Substitutions in a nanobody directed against 8-oxo-dGTP diphosphatase

The starting design was a 117-residue nanobody (VHH) that sat against a gammaproteobacterial 8-oxo-dGTP diphosphatase, with CDR3 supplying much of the interface. All structures were computed, and every statement about binding is a prediction from a modeled interface score, not a measurement.

Target sequence: MKQVDVAVGIIKRESQTYICKRPEDKHQGGLWEFPGGKIEVGESVAQALSRELHEEVAIRVHSTEEFMRIEHDYGDKHVCLHIHTVADFSGEPHGAEGQQGAWVDIAALNDYAFPEANVAIINKLLEQS

Starting nanobody: EVQLVESGGGLVQPGGSLTLSCAASGFSFKNLMMAWYRQAPGKKRELVAYISSRGRTNYMKSVKGRFTISRDNAKNSVYLQMNSLRAEDTAVYYCAAPLLYPIGGYWGQGTLVTVSS

Co-folded model of the target and the binder:
Amino acid sequence: MKQVDVAVGIIKRESQTYICKRPEDKHQGGLWEFPGGKIEVGESVAQALSRELHEEVAIRVHSTEEFMRIEHDYGDKHVCLHIHTVADFSGEPHGAEGQQGAWVDIAALNDYAFPEANVAIINKLLEQS
Amino acid sequence: EVQLVESGGGLVQPGGSLTLSCAASGFSFKNLMMAWYRQAPGKKRELVAYISSRGRTNYMKSVKGRFTISRDNAKNSVYLQMNSLRAEDTAVYYCAAPLLYPIGGYWGQGTLVTVSS
Repeated sequence: MKQVDVAVGIIKRESQTYICKRPEDKHQGGLWEFPGGKIEVGESVAQALSRELHEEVAIRVHSTEEFMRIEHDYGDKHVCLHIHTVADFSGEPHGAEGQQGAWVDIAALNDYAFPEANVAIINKLLEQS
Repeated sequence: EVQLVESGGGLVQPGGSLTLSCAASGFSFKNLMMAWYRQAPGKKRELVAYISSRGRTNYMKSVKGRFTISRDNAKNSVYLQMNSLRAEDTAVYYCAAPLLYPIGGYWGQGTLVTVSS
């Protein structure tokens, strides 16, 4: 069974968060997601988020805060999600890889279609707003 | 080994019906959302419908009211009932289990649906 560690960035500004929608001809096509990526060997979660968020949404992360950790067992792999909030950054997020992106009210996140694994993240964000 | 195997595609006249089936194995089917995507010749792949692990469904605007997605967790299967088919529904239909973006998802090989008079 393969272990995969993933960093997930909740980019926040006031009561909004930035979410991305991959082009439909890619993985997760037509669904929304929080940006992030696999944590590479030797990286901290913050380092992985700095690298991934610069590549994906063109921001420079200055710091992150731990928000939650979730484990998923998909049968063929075990995935650990390391979810951090990202409120201290420079630049304006946009889809640097061709994806659609939007600032959305955290209170409205249930109006967006997310993969099943994101439900716990959304629920915790809604509890805090 | 993860497998998603679609079946039920074929040639059908406009206004006709088809049922697509997808048999899943090698992963925790009951805990994942399942989806149908389609790709018409020369066009980008698009999300047609999804069904959450708890049975909540959603449809693209152009198929709402004509297509029904369902799942049978005991058979590890997901279905797409397609009614009132139109020429623009012609596409290869893919069964998928979308996961988190950095991990990818599980995809079937596709089944061709041709709607032609």

Numbering is sequential along each chain and follows no antibody scheme. In CDR3, L100 lay against target L81 and A117, Y101 against target R22, and I103 against target K77 and V79, while Y106 hydrogen-bonded to target D76. CDR1 reached target Y74 and P115, CDR2 met target A113 and E116, and the framework touched the target loop around D25 and G29. Each mutant was built from and compared with the reference, the best design up to that point.

The mutant with Y101->K and P102->A scored above the starting design and became the reference. Lysine kept the contact with target R22 and added salt bridges to target E56 and E97, while its backbone hydrogen-bonded to target E33. Alanine preserved proline's contacts with target V6 and G37. A positive charge plausibly suited this acidic patch, although neither substitution was tested alone.

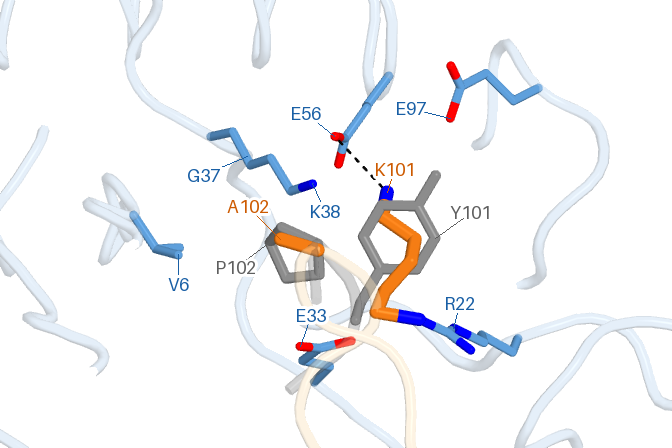
Y101->K and P102->A near target V6, R22, E33, E56 and E97, with old side chains gray, new ones orange and target residues blue. Only one of the repeated predictions is pictured each time, with dashes for its possible hydrogen bonds; only those that persist from model to model count as bonds in the text.

With P98->I and G105->D, predicted binding was much stronger, and both substitutions were carried forward. Isoleucine retained target L31 and exchanged target Q28 for P115, a more hydrophobic partner. Glycine had only grazed the target, whereas aspartate formed a salt bridge with target R22. Either change may have contributed.

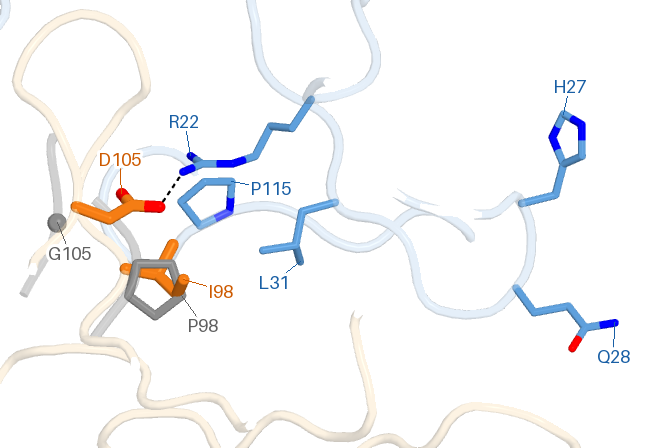
P98->I and G105->D beside target R22, Q28, L31 and P115.

S28->T with K101->P scored far below the reference. Threonine kept the backbone hydrogen bond with target Y74 but lost serine's bond to target D73. Proline, lacking both a charge and a backbone NH, gave up the salt bridge to target E97 and the hydrogen bond to target E33, probably a costly loss.

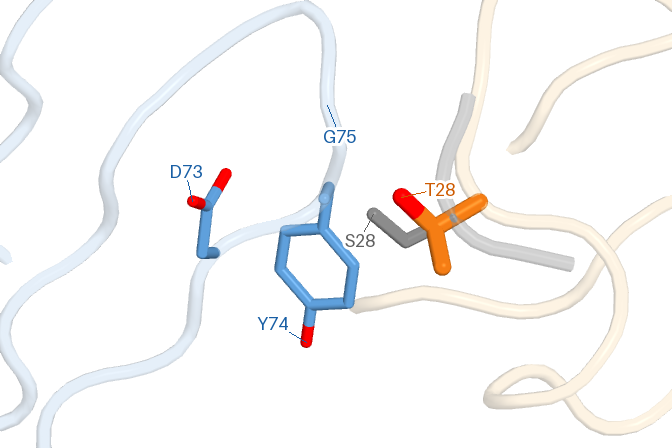
S28->T beside target D73, Y74 and G75.

Combining S28->R with S53->K was predicted to be advantageous, and this mutant became the reference. Arginine lay along target D73, Y74 and G75 and formed a salt bridge with the aspartate. Lysine traded serine's side-chain hydrogen bond to target E116 for packing, keeping the backbone bond. Framework R45 also paired with target E24. Added positive charge may have complemented these acidic surroundings.

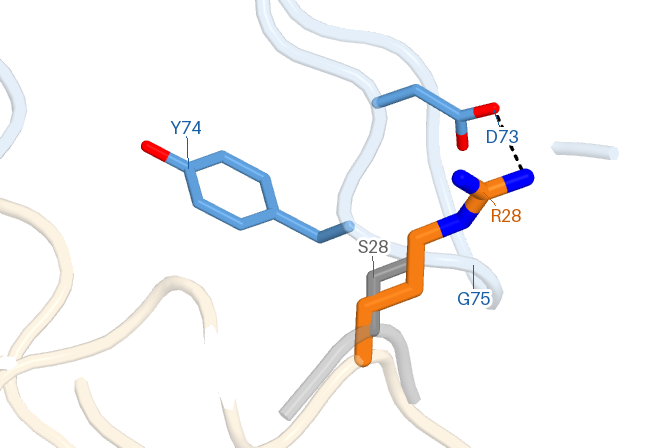
S28->R beside target D73, Y74 and G75.

F27->L with L100->Y was markedly inferior by the score. Position 27 remained peripheral. Tyrosine abandoned leucine's contacts with target L81, P115 and A117 to reach target V6, V8 and the F34 backbone, and binder K101 lost its salt bridge. The larger side chain may have fitted leucine's site poorly.

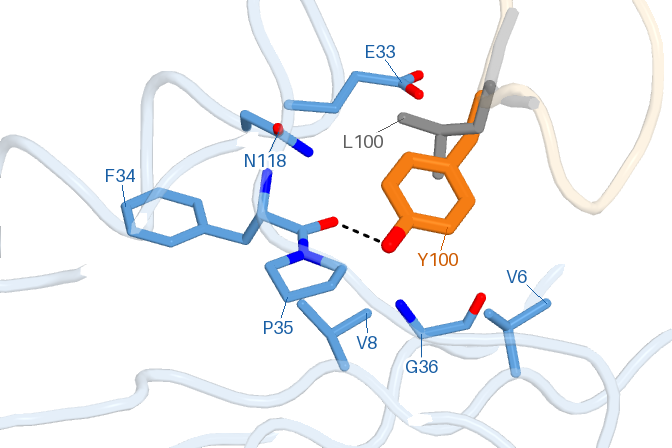
L100->Y among target V6, V8, E33 and F34.

The G26->L and M33->L mutant was expected to be a weaker binder. Leucine 26 made no stable contact, and leucine 33 kept target L31 but lost target E116. Binder R28 lost its salt bridge and backbone hydrogen bond, suggesting that replacing the flexible glycine disturbed CDR1.

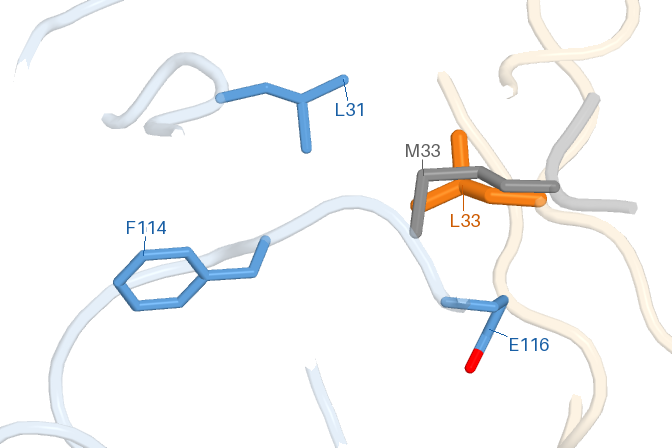
M33->L near target L31, F114 and E116.

Y59->F together with I103->F was predicted to be severely damaging. Position 59 stayed off the interface. Phenylalanine 103 retained target V6 and V79 and added target V4, K38 and K77, while binder M33 shifted partners and R45 lost its salt bridge. The broader contact at 103 left the size of the decline unexplained.

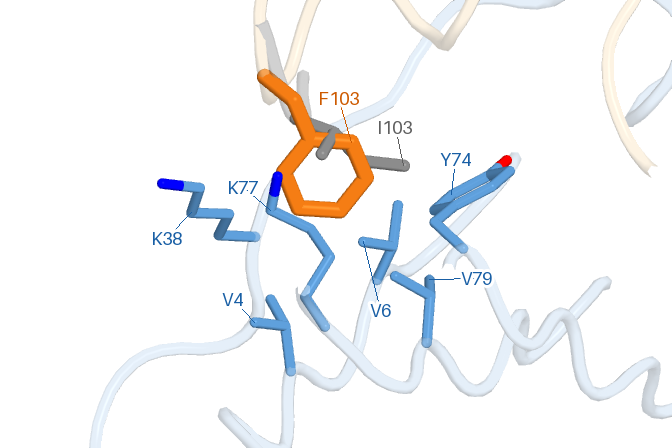
I103->F among target V4, V6, K38, K77 and V79.

With Y50->R and L100->F, predicted binding was weaker. Arginine exchanged tyrosine's packing against target A113 for a hydrogen bond to the target G29 backbone. Phenylalanine kept target L81 and A117 and gained target V6, but lost target E33 and P115. Disturbed packing at either position could have been responsible.

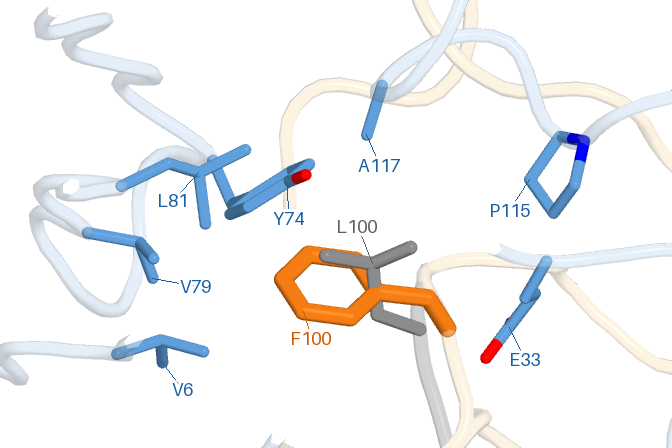
L100->F near target V6, L81, P115 and A117.

The mutant carrying S52->Y and D105->L was expected to be a much weaker binder. Tyrosine reached beyond serine to lie against target E116 and V119 and hydrogen-bond to the target F114 backbone. Leucine, however, lost the salt bridge with target R22 and found no other partner, and binder K101 and R45 lost their bridges too. These losses probably outweighed the new packing.

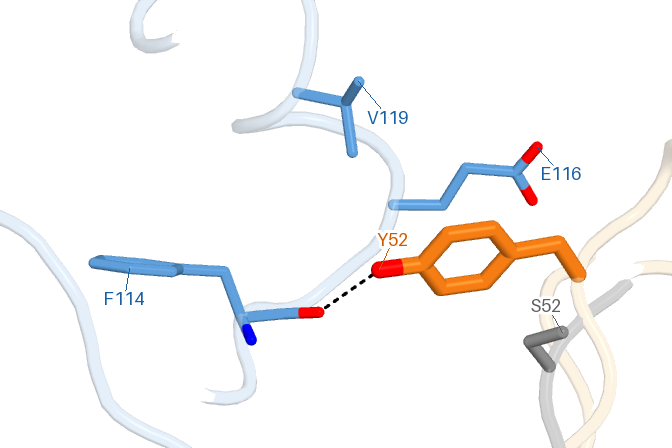
S52->Y beside target F114, E116 and V119.

S52->T paired with L100->F scored below the reference. Threonine, like serine, only brushed target E116. Here phenylalanine contacted target V6, V8 and E33, leaving target L81, P115 and A117. With little changed at 52, the aromatic ring was the likelier cause.

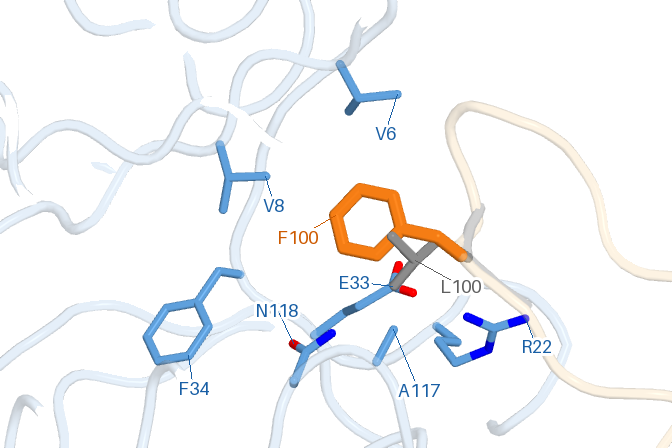
L100->F near target V6, V8, E33 and A117.

I98->P and A102->P, which restored the original prolines, were together far inferior by the score. Position 98 lost target P115, and position 102 regained target V6. Between them, binder L100 lost target E33 and P115, suggesting that the rigid prolines held CDR3 in a less suitable shape.

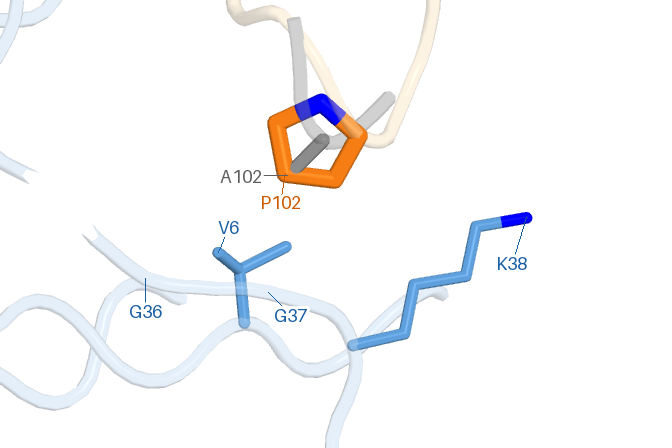
A102->P beside target V6, G36, G37 and K38.

I103->D with Y106->K was predicted to be highly damaging. The complex could not be modeled reliably, so the new contacts were unknown. Isoleucine had rested on target V6 and V79, a nonpolar surface probably ill suited to a charge, and tyrosine had hydrogen-bonded to target D76 and lain against target K77.

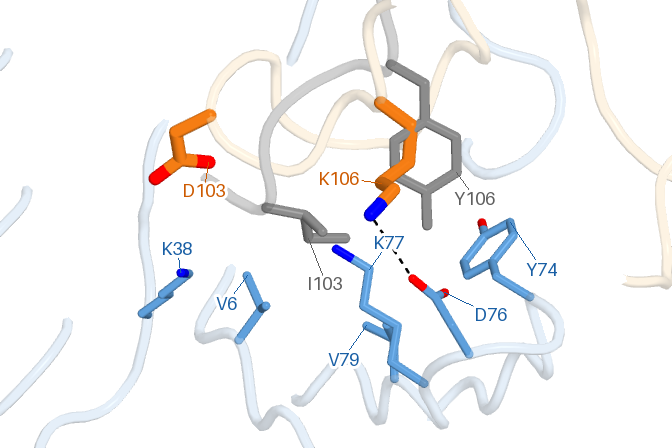
I103->D and Y106->K with target V6, D76, K77 and V79.

After M33->F and D105->Y, predicted binding was far weaker. Phenylalanine kept methionine's partners and added target P115. Tyrosine hydrogen-bonded to target R22 and D25, but such neutral bonds may not have compensated for aspartate's salt bridge. Binder L100 also lost target E33 and P115.

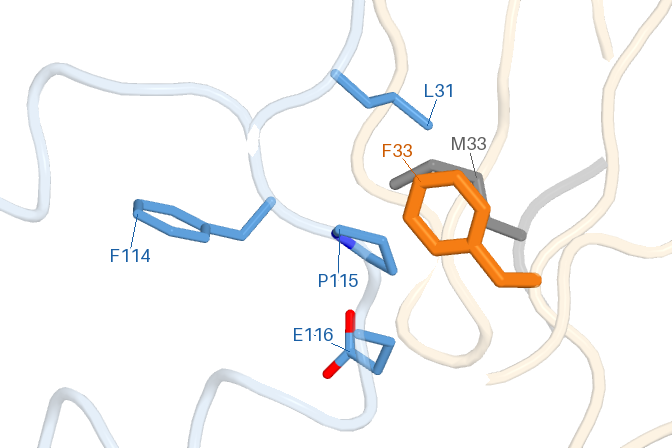
M33->F near target L31, P115 and E116.

R28->S with M33->L scored about level with the reference, which was retained. Serine lost the salt bridge to target D73 but kept the backbone bond and packing with target Y74, while leucine preserved both of methionine's contacts. Unless the substitutions offset each other, that salt bridge was dispensable, and G26->L was the likelier cause of the earlier decline with M33->L.

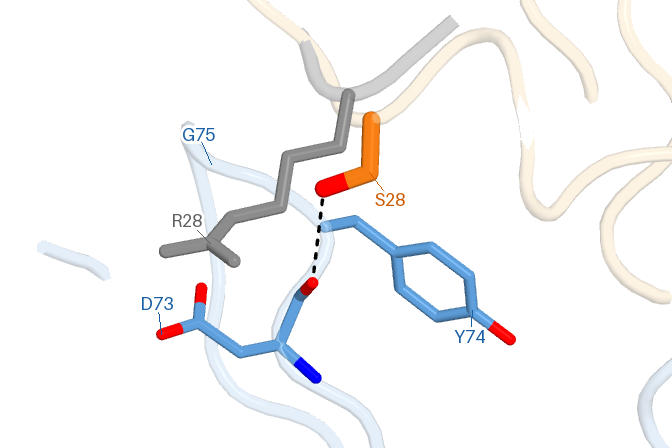
R28->S beside target D73, Y74 and G75.

The G26->A and L100->Y mutant scored far below the reference. Tyrosine again left target L81, P115 and A117, this time hydrogen-bonding to the backbone of target F34, P35 and G36. Alanine made no lasting contact, and binder R28 again lost its bonds to target D73 and Y74. Both substitutions may have contributed.

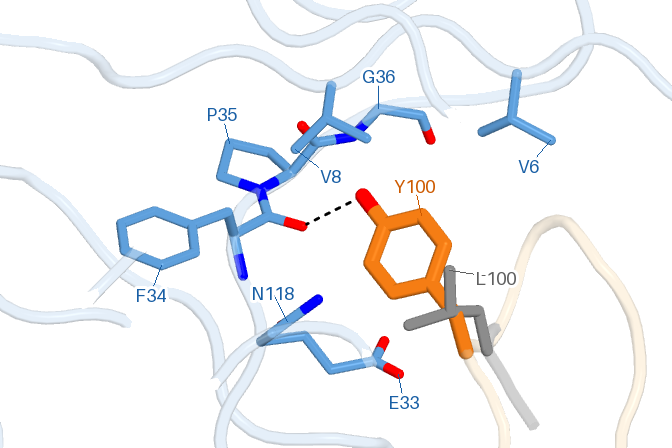
L100->Y among target V6, V8, F34, P35 and G36.

M33->D combined with A102->N was inferior by the score. Aspartate gained a hydrogen bond to the target E116 backbone but lost the hydrophobic target L31, as did binder I98. Asparagine kept alanine's contact with target G37, while the neighboring binder K101 lost its salt bridge. Either loss could explain the result.

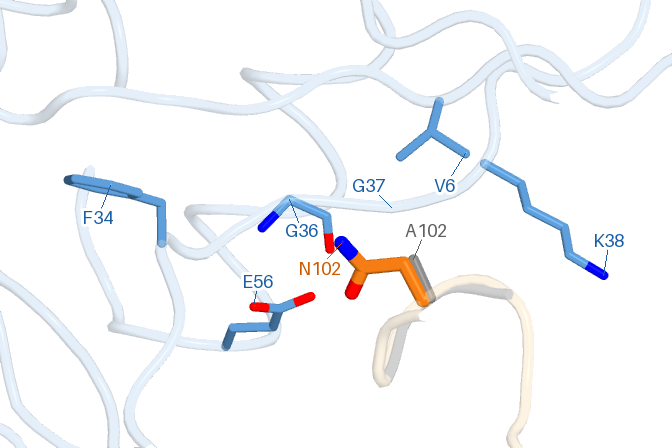
A102->N near target V6, G36, G37 and K38.

R28->S with M33->I was predicted to be tolerated, with no clear change, and the reference stood. Serine held none of arginine's contacts, and isoleucine kept target L31 but not target E116. The lost contacts may have mattered little, or been balanced by new ones from binder Y37 and N58 to target E24 and G29, respectively.

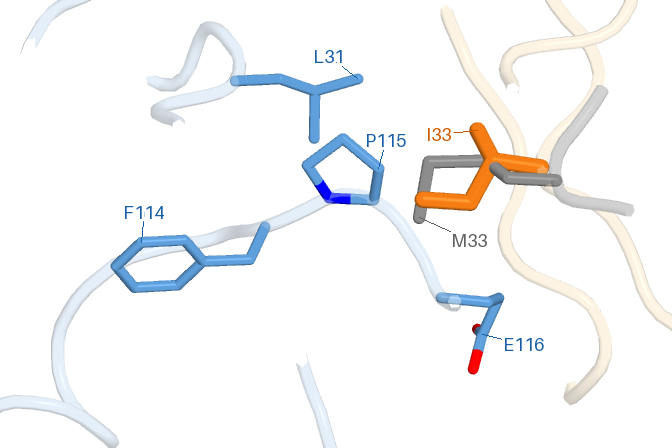
M33->I near target L31, F114, P115 and E116.

The best design carried S28->R, S53->K, P98->I, Y101->K, P102->A and G105->D. It scored far above the starting design, and its interface was modeled with confidence.

Final nanobody: EVQLVESGGGLVQPGGSLTLSCAASGFRFKNLMMAWYRQAPGKKRELVAYISKRGRTNYMKSVKGRFTISRDNAKNSVYLQMNSLRAEDTAVYYCAAILLKAIGDYWGQGTLVTVSS

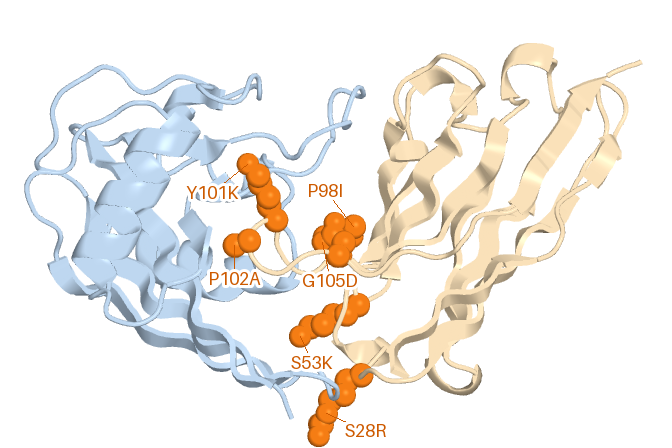
The final complex, with the target pale blue, the binder pale orange and side chains that differ from the start as orange spheres.

Although substitutions always came in pairs, the predictions favored an interface carried by CDR3. Its preferred charges complemented the target, with lysine at 101 facing target E97 and aspartate at 105 facing target R22. Its preferred packing was largely aliphatic, with I98 on target L31 and P115, L100 on target L81, P115 and A117, a small A102 on target G37, and I103 on target V6 and V79, alongside Y106 bonded to target D76. Outside CDR3, basic residues at 28 and 53 were favored together, though arginine 28 appeared replaceable, and position 33 accepted methionine, leucine or isoleucine against target L31. The predictions disfavored mutants with aromatic rings at 100 or 103, a charge at 103, prolines at 98, 101 or 102, a neutral residue at 105, or a replacement for glycine 26, even when they gained new contacts.